# Mutating a minibinder against ribosomal protein uL10

The surface this binder covered ran across two helices of its target, the neighbouring strands and nearby loops, mixing hydrophobic side chains with lysines and an arginine. The target was large ribosomal subunit protein uL10 from Candidatus Wildermuthbacteria, possibly just one domain of it, and the binder was an 82-residue helical miniprotein.

Target sequence: MPKTKAQKATTLKGLGEHVEKQHSILFINYKGIKVKELLVLRKQLKDLGAKLQVAKKTLLKKALQEKGIDMDLKGMEGQIAAIFSFQDAFSPIKSVAAFAKTAENIKILGGYIESQVRDERAMKEIASLPSKEELLGRLVGSIASPMSGFLTVMQGNIKGLVVALNAIANK

Starting binder: SEEDRAYDLMDYAQMILNLVKQPDFSEDNEDIVEQIEEILKELSDEEFEQLLEMLRDDLEPELYRKARRILRRIFRRVRRRQ

Folding the sequences together gives this model.
Amino acid sequence: MPKTKAQKATTLKGLGEHVEKQHSILFINYKGIKVKELLVLRKQLKDLGAKLQVAKKTLLKKALQEKGIDMDLKGMEGQIAAIFSFQDAFSPIKSVAAFAKTAENIKILGGYIESQVRDERAMKEIASLPSKEELLGRLVGSIASPMSGFLTVMQGNIKGLVVALNAIANK
Amino acid sequence: SEEDRAYDLMDYAQMILNLVKQPDFSEDNEDIVEQIEEILKELSDEEFEQLLEMLRDDLEPELYRKARRILRRIFRRVRRRQ
């Protein structure tokens, strides 16, 4: 049927757009998950600026290849979904990993992040990292005051160095 | 957006396919029926008919006719509860 070929072309175009726009891709097997749990996961991911999309391996592989990503999907079994992160590359991965701890039937299969193909172990390790916001909050709190002083010293303020040496000597 | 909704419908259709293809699929299987209800709650009348068209190409004709009959019954029940 021409309708079936047109549907595949539309799906492939949509996948290609997601592959183009993504900051990360996570692949999962959701075989056996209860629909209610999968719908909850979809809503959580949408709130994080991500999209869970169910697609056949052949279409996923074709969309990846058209965007220059050579990823071996042969080892991926079961019912496969791709999770495209469009805002923060890490928050959706962390969310899925947390969800998988409480849901019996979600398995992380691998992904694509920082322009590298990653296996299951690598994606799980990435999920355990502190959030970008948490790291930035720690850095701002730690270094906000010294940066001004550091720049002044770097600009070669010899007068300040002489004053500091005199202060030490007069003790 | 309209494109995002079209992709949602394709995902819902695949979820229905997964349930319909189970060997214990029947209108008497309360677990499968309940999971179908959860999906169909998300659909408008037009989207439900579009979903049925998507299933036609992926199912053997006899299974499609069985699935369509059961899905229409479930969908009417879901709409009455809403």

Every structure and binding change here came from a computational model, and none was observed in an experiment. Each trial mutated the best design so far, the incumbent, and was compared with it. Residues belong to the binder unless marked as the target's.

## Trial 1

Leu19 to Gln, Gln35 to Ala and Glu42 to Asp came together. Leu19 had grazed target Val35, and Glu42 target Leu39. Gln35 had packed against target Lys34 and Val35, hydrogen-bonding to the latter's backbone. Set against the incumbent, the variant's predicted binding was inferior.

Ala35 kept only the valine packing, Gln19 still grazed that valine, and Asp42 made no lasting contact. Salt bridges from Asp31 to target Lys34 and Glu53 to target Lys3 also vanished. These losses may have shared the blame.

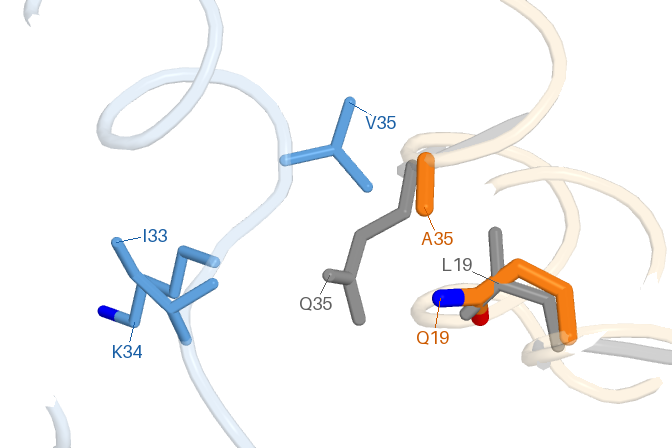
Gln35 to Ala and Leu19 to Gln beside target Ile33, Lys34 and Val35, with old side chains gray, new ones orange and target residues blue. The close-ups each come from a single predicted structure, whose polar contacts are dashed; only those that persist from model to model count as bonds in the text.

## Trial 2

Glu42, which brushed target Leu39 from the second helix, was changed to Arg. The modelled interaction was preserved. Arg42 packed against the leucine, but neither that nor the reversed charge brought a gain, and Glu42 stayed.

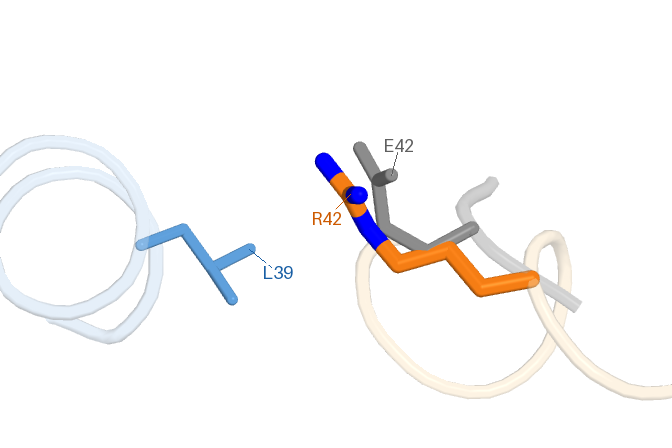
Glu42 to Arg beside target Leu39.

## Trial 3

Tyr12 to His replaced a first-helix residue that lightly touched target Leu39. With histidine present, the binder's predicted hold loosened greatly, and the model could not place it reliably. So faint a contact did not explain the drop, though the larger ring may have supported the binder's own packing.

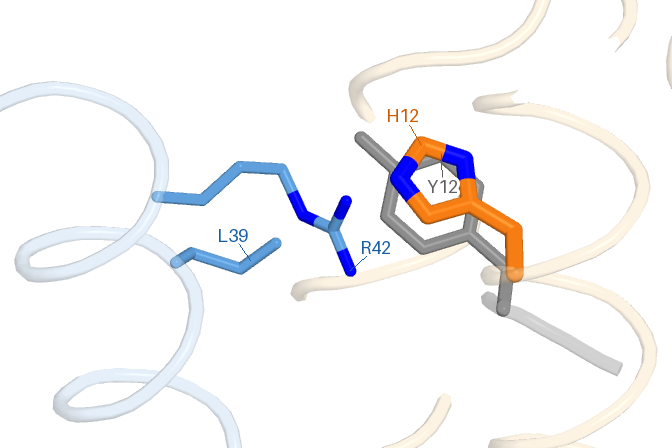
Tyr12 to His near target Leu39 and Arg42.

## Trial 4

Asp11 to Pro altered the middle of the first helix. Asp11 had packed against target Arg42, Gln53 and Val54, forming a salt bridge with the arginine and a hydrogen bond to the valine's backbone. The variant was predicted to underperform the incumbent badly.

No trustworthy complex emerged. Proline can make neither polar interaction, and it probably distorted the helix too.

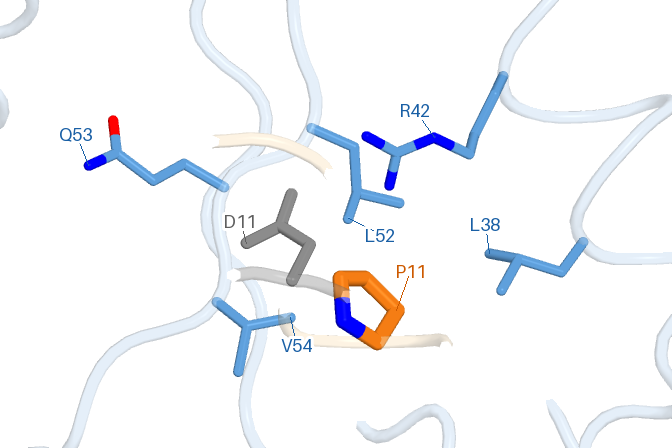
Asp11 to Pro among target Arg42, Gln53 and Val54.

## Trial 5

This trial combined Asp4 to Glu, Met15 to Phe and Gln35 to His. Asp4 had skimmed target Lys51, Met15 had rested on target Leu38, and Gln35 had held target Lys34 and Val35. The predicted change in binding was a large decrease.

The binder's position became uncertain. Rigid rings may have fitted poorly where flexible chains had been, but no single mutation could be blamed.

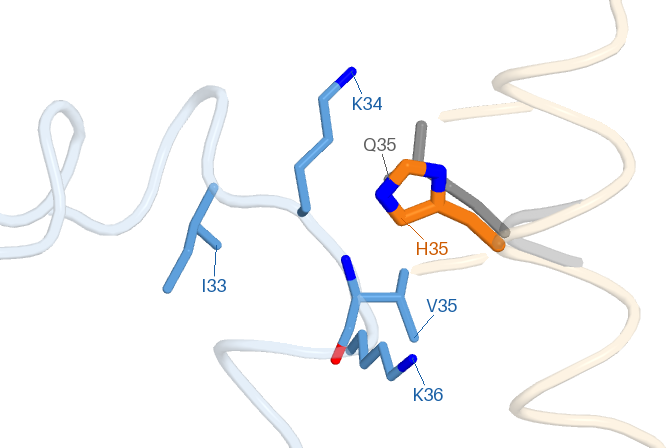
Gln35 to His near target Lys34 and Val35, with the variant overlaid on the earlier design's pose.

## Trial 6

Met15 to Phe returned with Asn18 to Asp and Glu53 to Gln. Met15 had contacted target Leu38, Asn18 had hydrogen-bonded to target Tyr30 and Gln79, and Glu53 had paired with target Lys3. Computed binding was inferior to the incumbent's.

Again the model settled on no dependable arrangement. Phe15 was common to this setback and the previous one, although losing Asn18's hydrogen-bond donor could also have mattered.

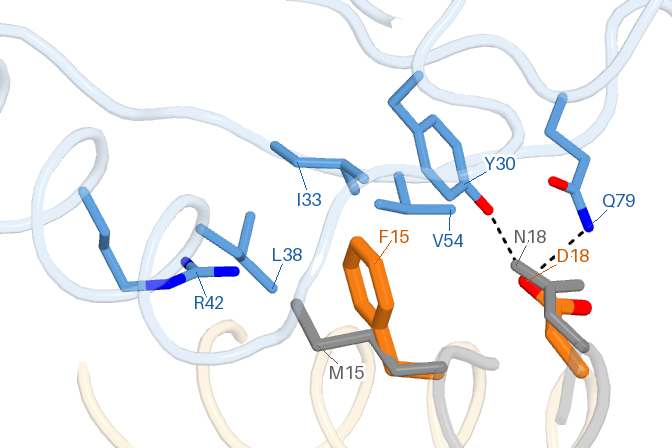
Met15 to Phe and Asn18 to Asp near target Tyr30, Leu38 and Gln79.

## Trial 7

Leu19 to Phe enlarged a first-helix side chain that only just reached target Val35. In this variant, the predicted interaction was strengthened.

Phe19 packed against the valine, and Glu42 settled onto target Leu39. The ring probably covered hydrophobic surface that leucine had left open. This design became the incumbent.

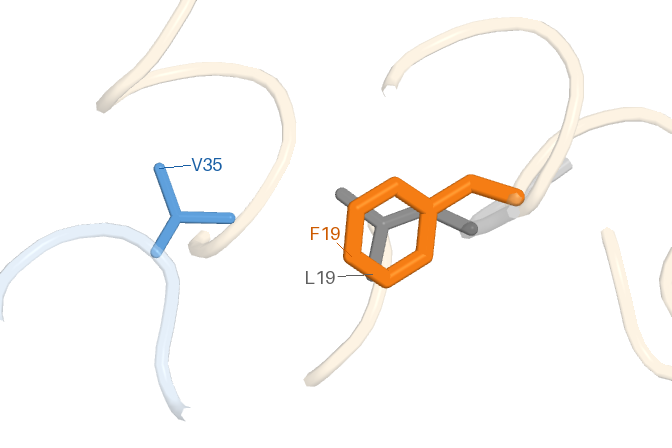
Leu19 to Phe beside target Val35.

## Trial 8

Asp57, resting against target Thr4 from the third helix, was changed to Ser. The binder's modelled grip held steady. Ser57 hydrogen-bonded to target Gln7 instead, apparently an even trade, and the incumbent stayed.

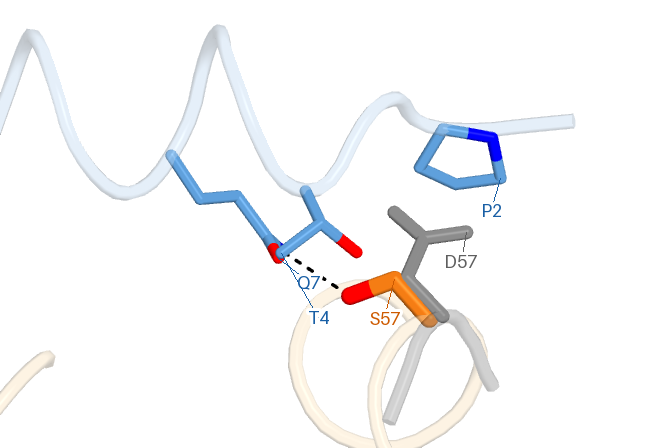
Asp57 to Ser near target Thr4 and Gln7.

## Trial 9

Asp11 to Glu was joined by Asn18 to Phe and Glu53 to Gln. Asp11 had bridged target Arg42 and Val54, Asn18 had engaged target Tyr30 and Gln79, and Glu53 no longer had a regular partner. The binder was predicted to fall far short of the incumbent.

It could not be positioned with confidence. Glutamate's extra length or the loss of Asn18's hydrogen bonding could each have been responsible.

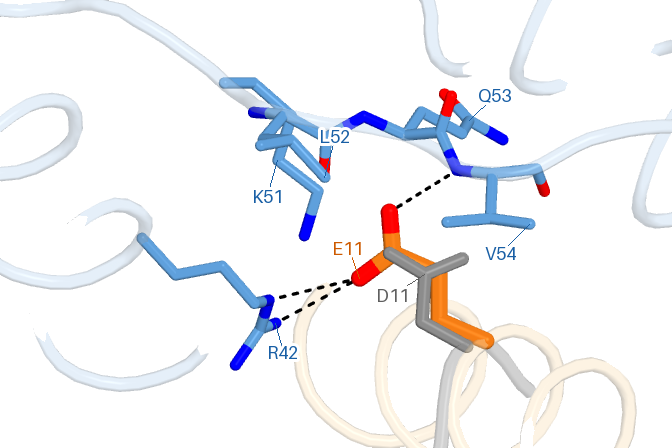
Asp11 to Glu among target Arg42, Gln53 and Val54.

## Trial 10

Gln35 to Asn, Glu38 to Trp and Asp57 to Ser were tried together. Gln35 had lain against target Lys34 and Val35, Glu38 against that same valine, and Asp57 against target Thr4. Predicted binding increased.

Asn35 packed on target Val35 and hydrogen-bonded to its backbone, Trp38 covered target Val35 and Lys36, and Ser57 bonded to target Gln7. Asp31 lost its salt bridge to target Lys34. Since Ser57 alone had been neutral, the gain probably came from the second-helix pair, where tryptophan offered a broad nonpolar face. All three were carried forward.

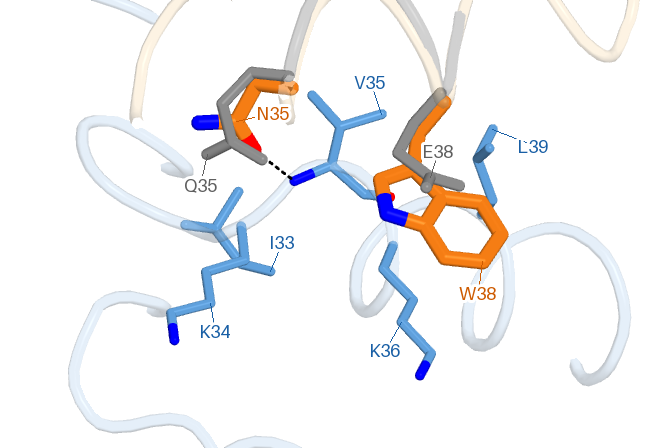
Glu38 to Trp and Gln35 to Asn around target Lys34, Val35 and Lys36.

## Trial 11

Phe19 to Leu restored the original residue where the ring had packed on target Val35. Against the incumbent, predicted binding proved inferior.

Leu19 made only glancing contact, and Tyr12 lost its packing on target Leu39. The ring's reach apparently still mattered with Trp38 present, so Phe19 stayed.

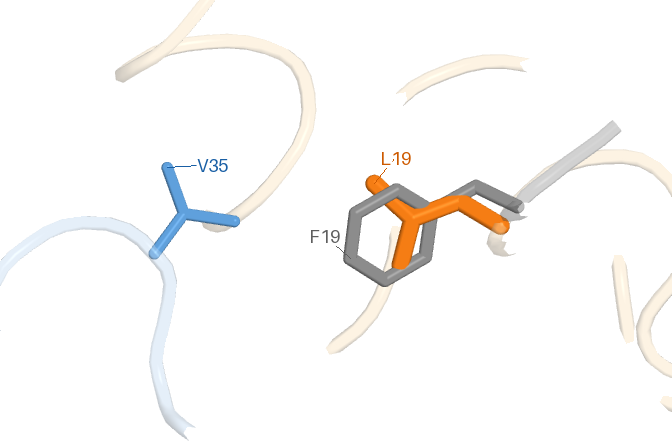
Phe19 to Leu beside target Val35.

## Trial 12

Asp11 to Met put an uncharged chain in place of the link to target Arg42, Gln53 and Val54. The modelled interaction was greatly weakened.

Met11 packed against the arginine and valine but made neither the salt bridge nor the backbone hydrogen bond. Asp4 took over Asp8's salt bridge to target Lys51, Tyr7 packed on that lysine, and Tyr12 hydrogen-bonded to target Arg42. These contacts seemingly could not replace a well-placed carboxylate.

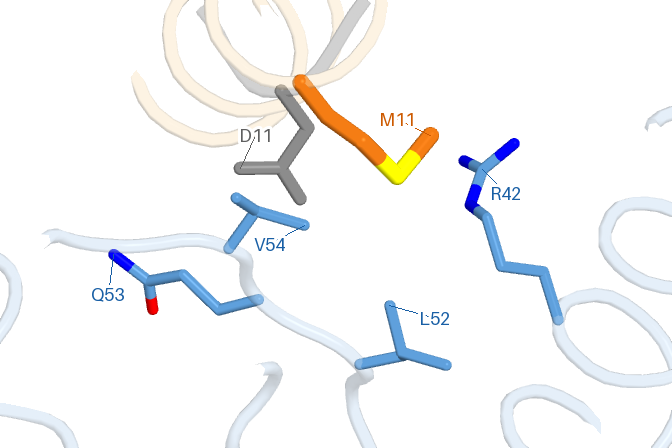
Asp11 to Met among target Arg42, Gln53 and Val54.

## Trial 13

Tyr7 to Phe removed the hydroxyl from a ring lying on target Gly14 and His18. The predicted hold was unchanged. Phe7 kept both contacts, suggesting that the hydroxyl contributed little, and the incumbent remained.

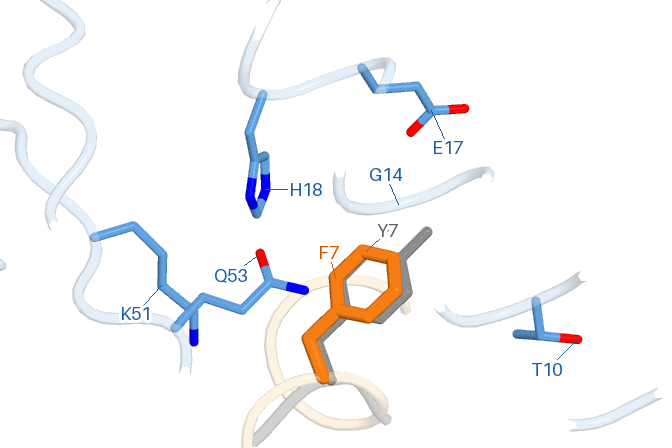
Tyr7 to Phe near target Gly14 and His18.

## Trial 14

Glu53 to Gln, Asp58 to Glu and Pro61 to Glu altered the third and fourth helices. Of the three, only Asp58 had touched the target, faintly, at its Gln7. The variant was predicted to perform like the incumbent.

Glu58 packed against target Lys3, while the other two found no steady partner. This edge of the interface seemed tolerant, and none was kept.

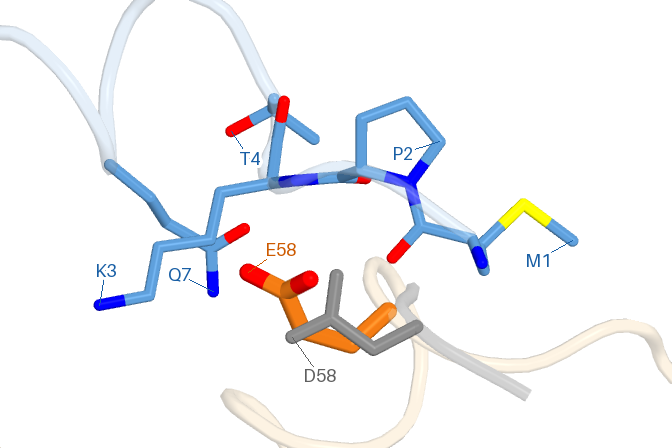
Asp58 to Glu near target Lys3 and Gln7.

## Trial 15

Tyr7 to Phe and Asp58 to Glu reappeared with Leu51 to Val. Tyr7 had covered target Gly14 and His18, Asp58 had brushed target Gln7, and Leu51 had no persistent target contact. The computed change in binding was an increase.

Phe7 retained only the glycine contact, Glu58 grazed target Lys56, and Val51 still had no partner. These contacts did not explain the gain. Val51 was the only untried ingredient and might have adjusted the binder's internal packing, but it was never tested alone. All three entered the incumbent.

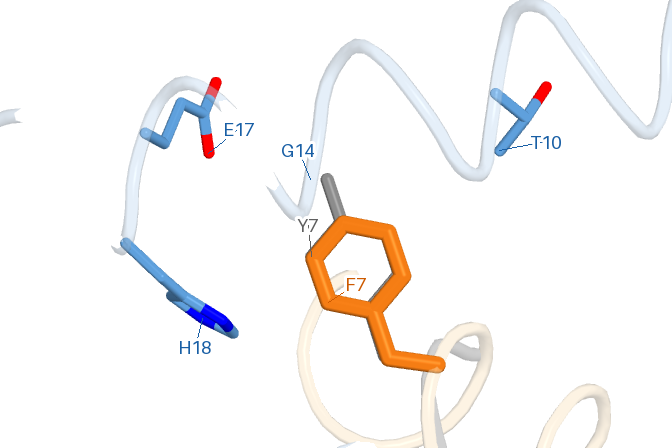
Tyr7 to Phe near target Gly14 and His18.

## Trial 16

Glu3 to Arg reversed a negative charge that sat close to target Glu17. Predicted binding was indistinguishable from the incumbent's. Arg3 packed against that glutamate and formed a salt bridge, but also approached target Lys13. Attraction and repulsion may have cancelled, and Glu3 stayed.

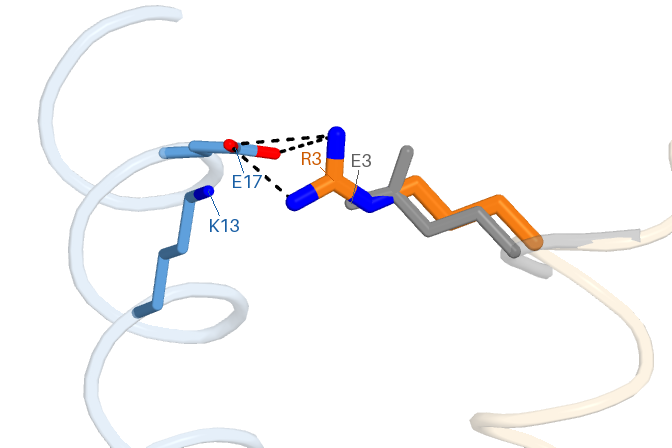
Glu3 to Arg near target Lys13 and Glu17.

## Trial 17

Asp11 to Glu came with Gln14 to Tyr and Glu53 to Gln. Asp11 had engaged target Arg42, Gln53 and Val54, Gln14 had leaned on that valine, and Glu53 had no stable contact. The predicted interaction was severely weakened.

Glu11 kept the salt bridge and backbone hydrogen bond but packed only on target Gln53. Tyr14 spread over target Val54, Ala55 and Lys56, Met15 reached target Val35, and Asn18 lost its hydrogen bond to target Gln79. The two larger side chains may have shifted the first helix, though their effects could not be separated.

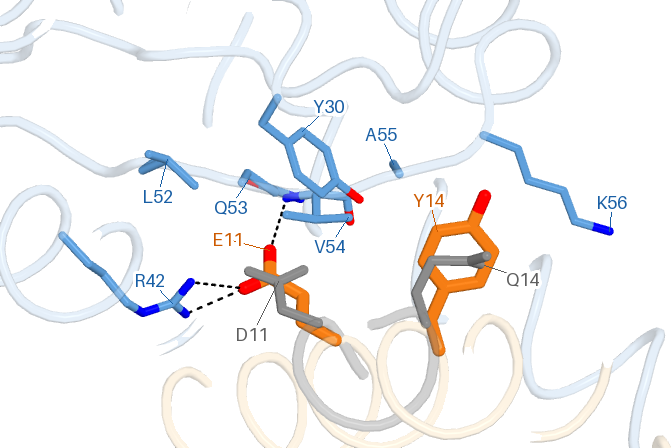
Asp11 to Glu and Gln14 to Tyr near target Arg42, Gln53, Val54 and Lys56.

## Trial 18

Glu3 to Leu removed the like charge near target Glu17. The binder's modelled hold stayed about the same. Leu3 merely skimmed target Thr10 and Glu17, and was not kept. With acidic, basic and nonpolar residues performing alike, this position probably contributed little.

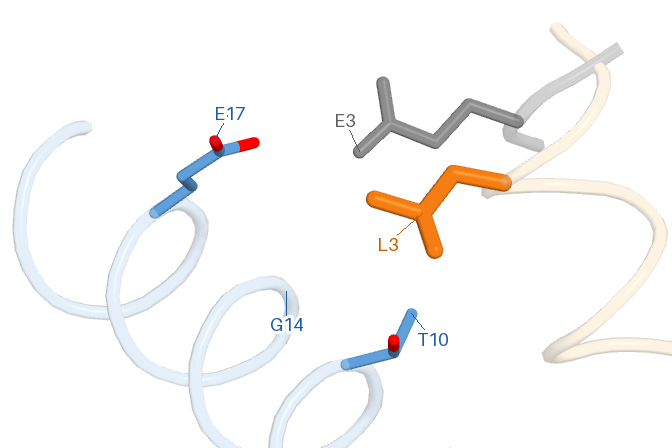
Glu3 to Leu near target Thr10 and Glu17.

## What this target wanted

The best design came from trial 15. It carried Tyr7 to Phe, Leu19 to Phe, Gln35 to Asn, Glu38 to Trp, Leu51 to Val, Asp57 to Ser and Asp58 to Glu. Its interface was modelled confidently, and its predicted binding was far better than the starting design's.

Final binder: SEEDRAFDLMDYAQMILNFVKQPDFSEDNEDIVENIEWILKELSDEEFEQVLEMLRSELEPELYRKARRILRRIFRRVRRRQ

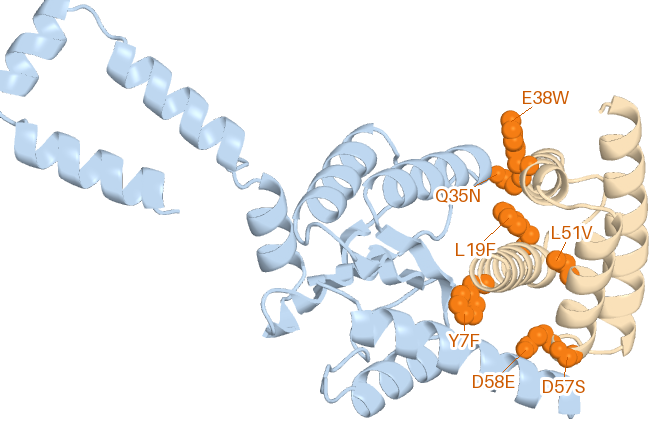
The final complex, with the target pale blue, the binder pale orange and side chains that differ from the start as orange spheres.

The predictions favored a polar anchor on the first helix: a short, acidic Asp11 reaching both target Arg42 and the backbone of target Val54. Around it, Asp8 paired with target Arg42 and Lys51, and Asn18 hydrogen-bonded to target Tyr30 and Gln79.

They also favored hydrophobic cover over target Val35. Phe19 had the clearest support, having been tested in both directions, while Trp38 and the backbone-bonding Asn35 were supported only as part of a group. Ile39 touched the same valine, and Tyr12 and Met15 lay on target Leu39 and Leu38.

The predictions argued against replacing Asp11, putting histidine at position 12 or shrinking Phe19 to leucine. Variants containing Phe15, Tyr14 or a replacement for Asn18 also fared poorly, though always alongside other mutations. Positions 3, 42 and 57 tolerated changes of charge, and new contacts there brought no predicted gain on their own.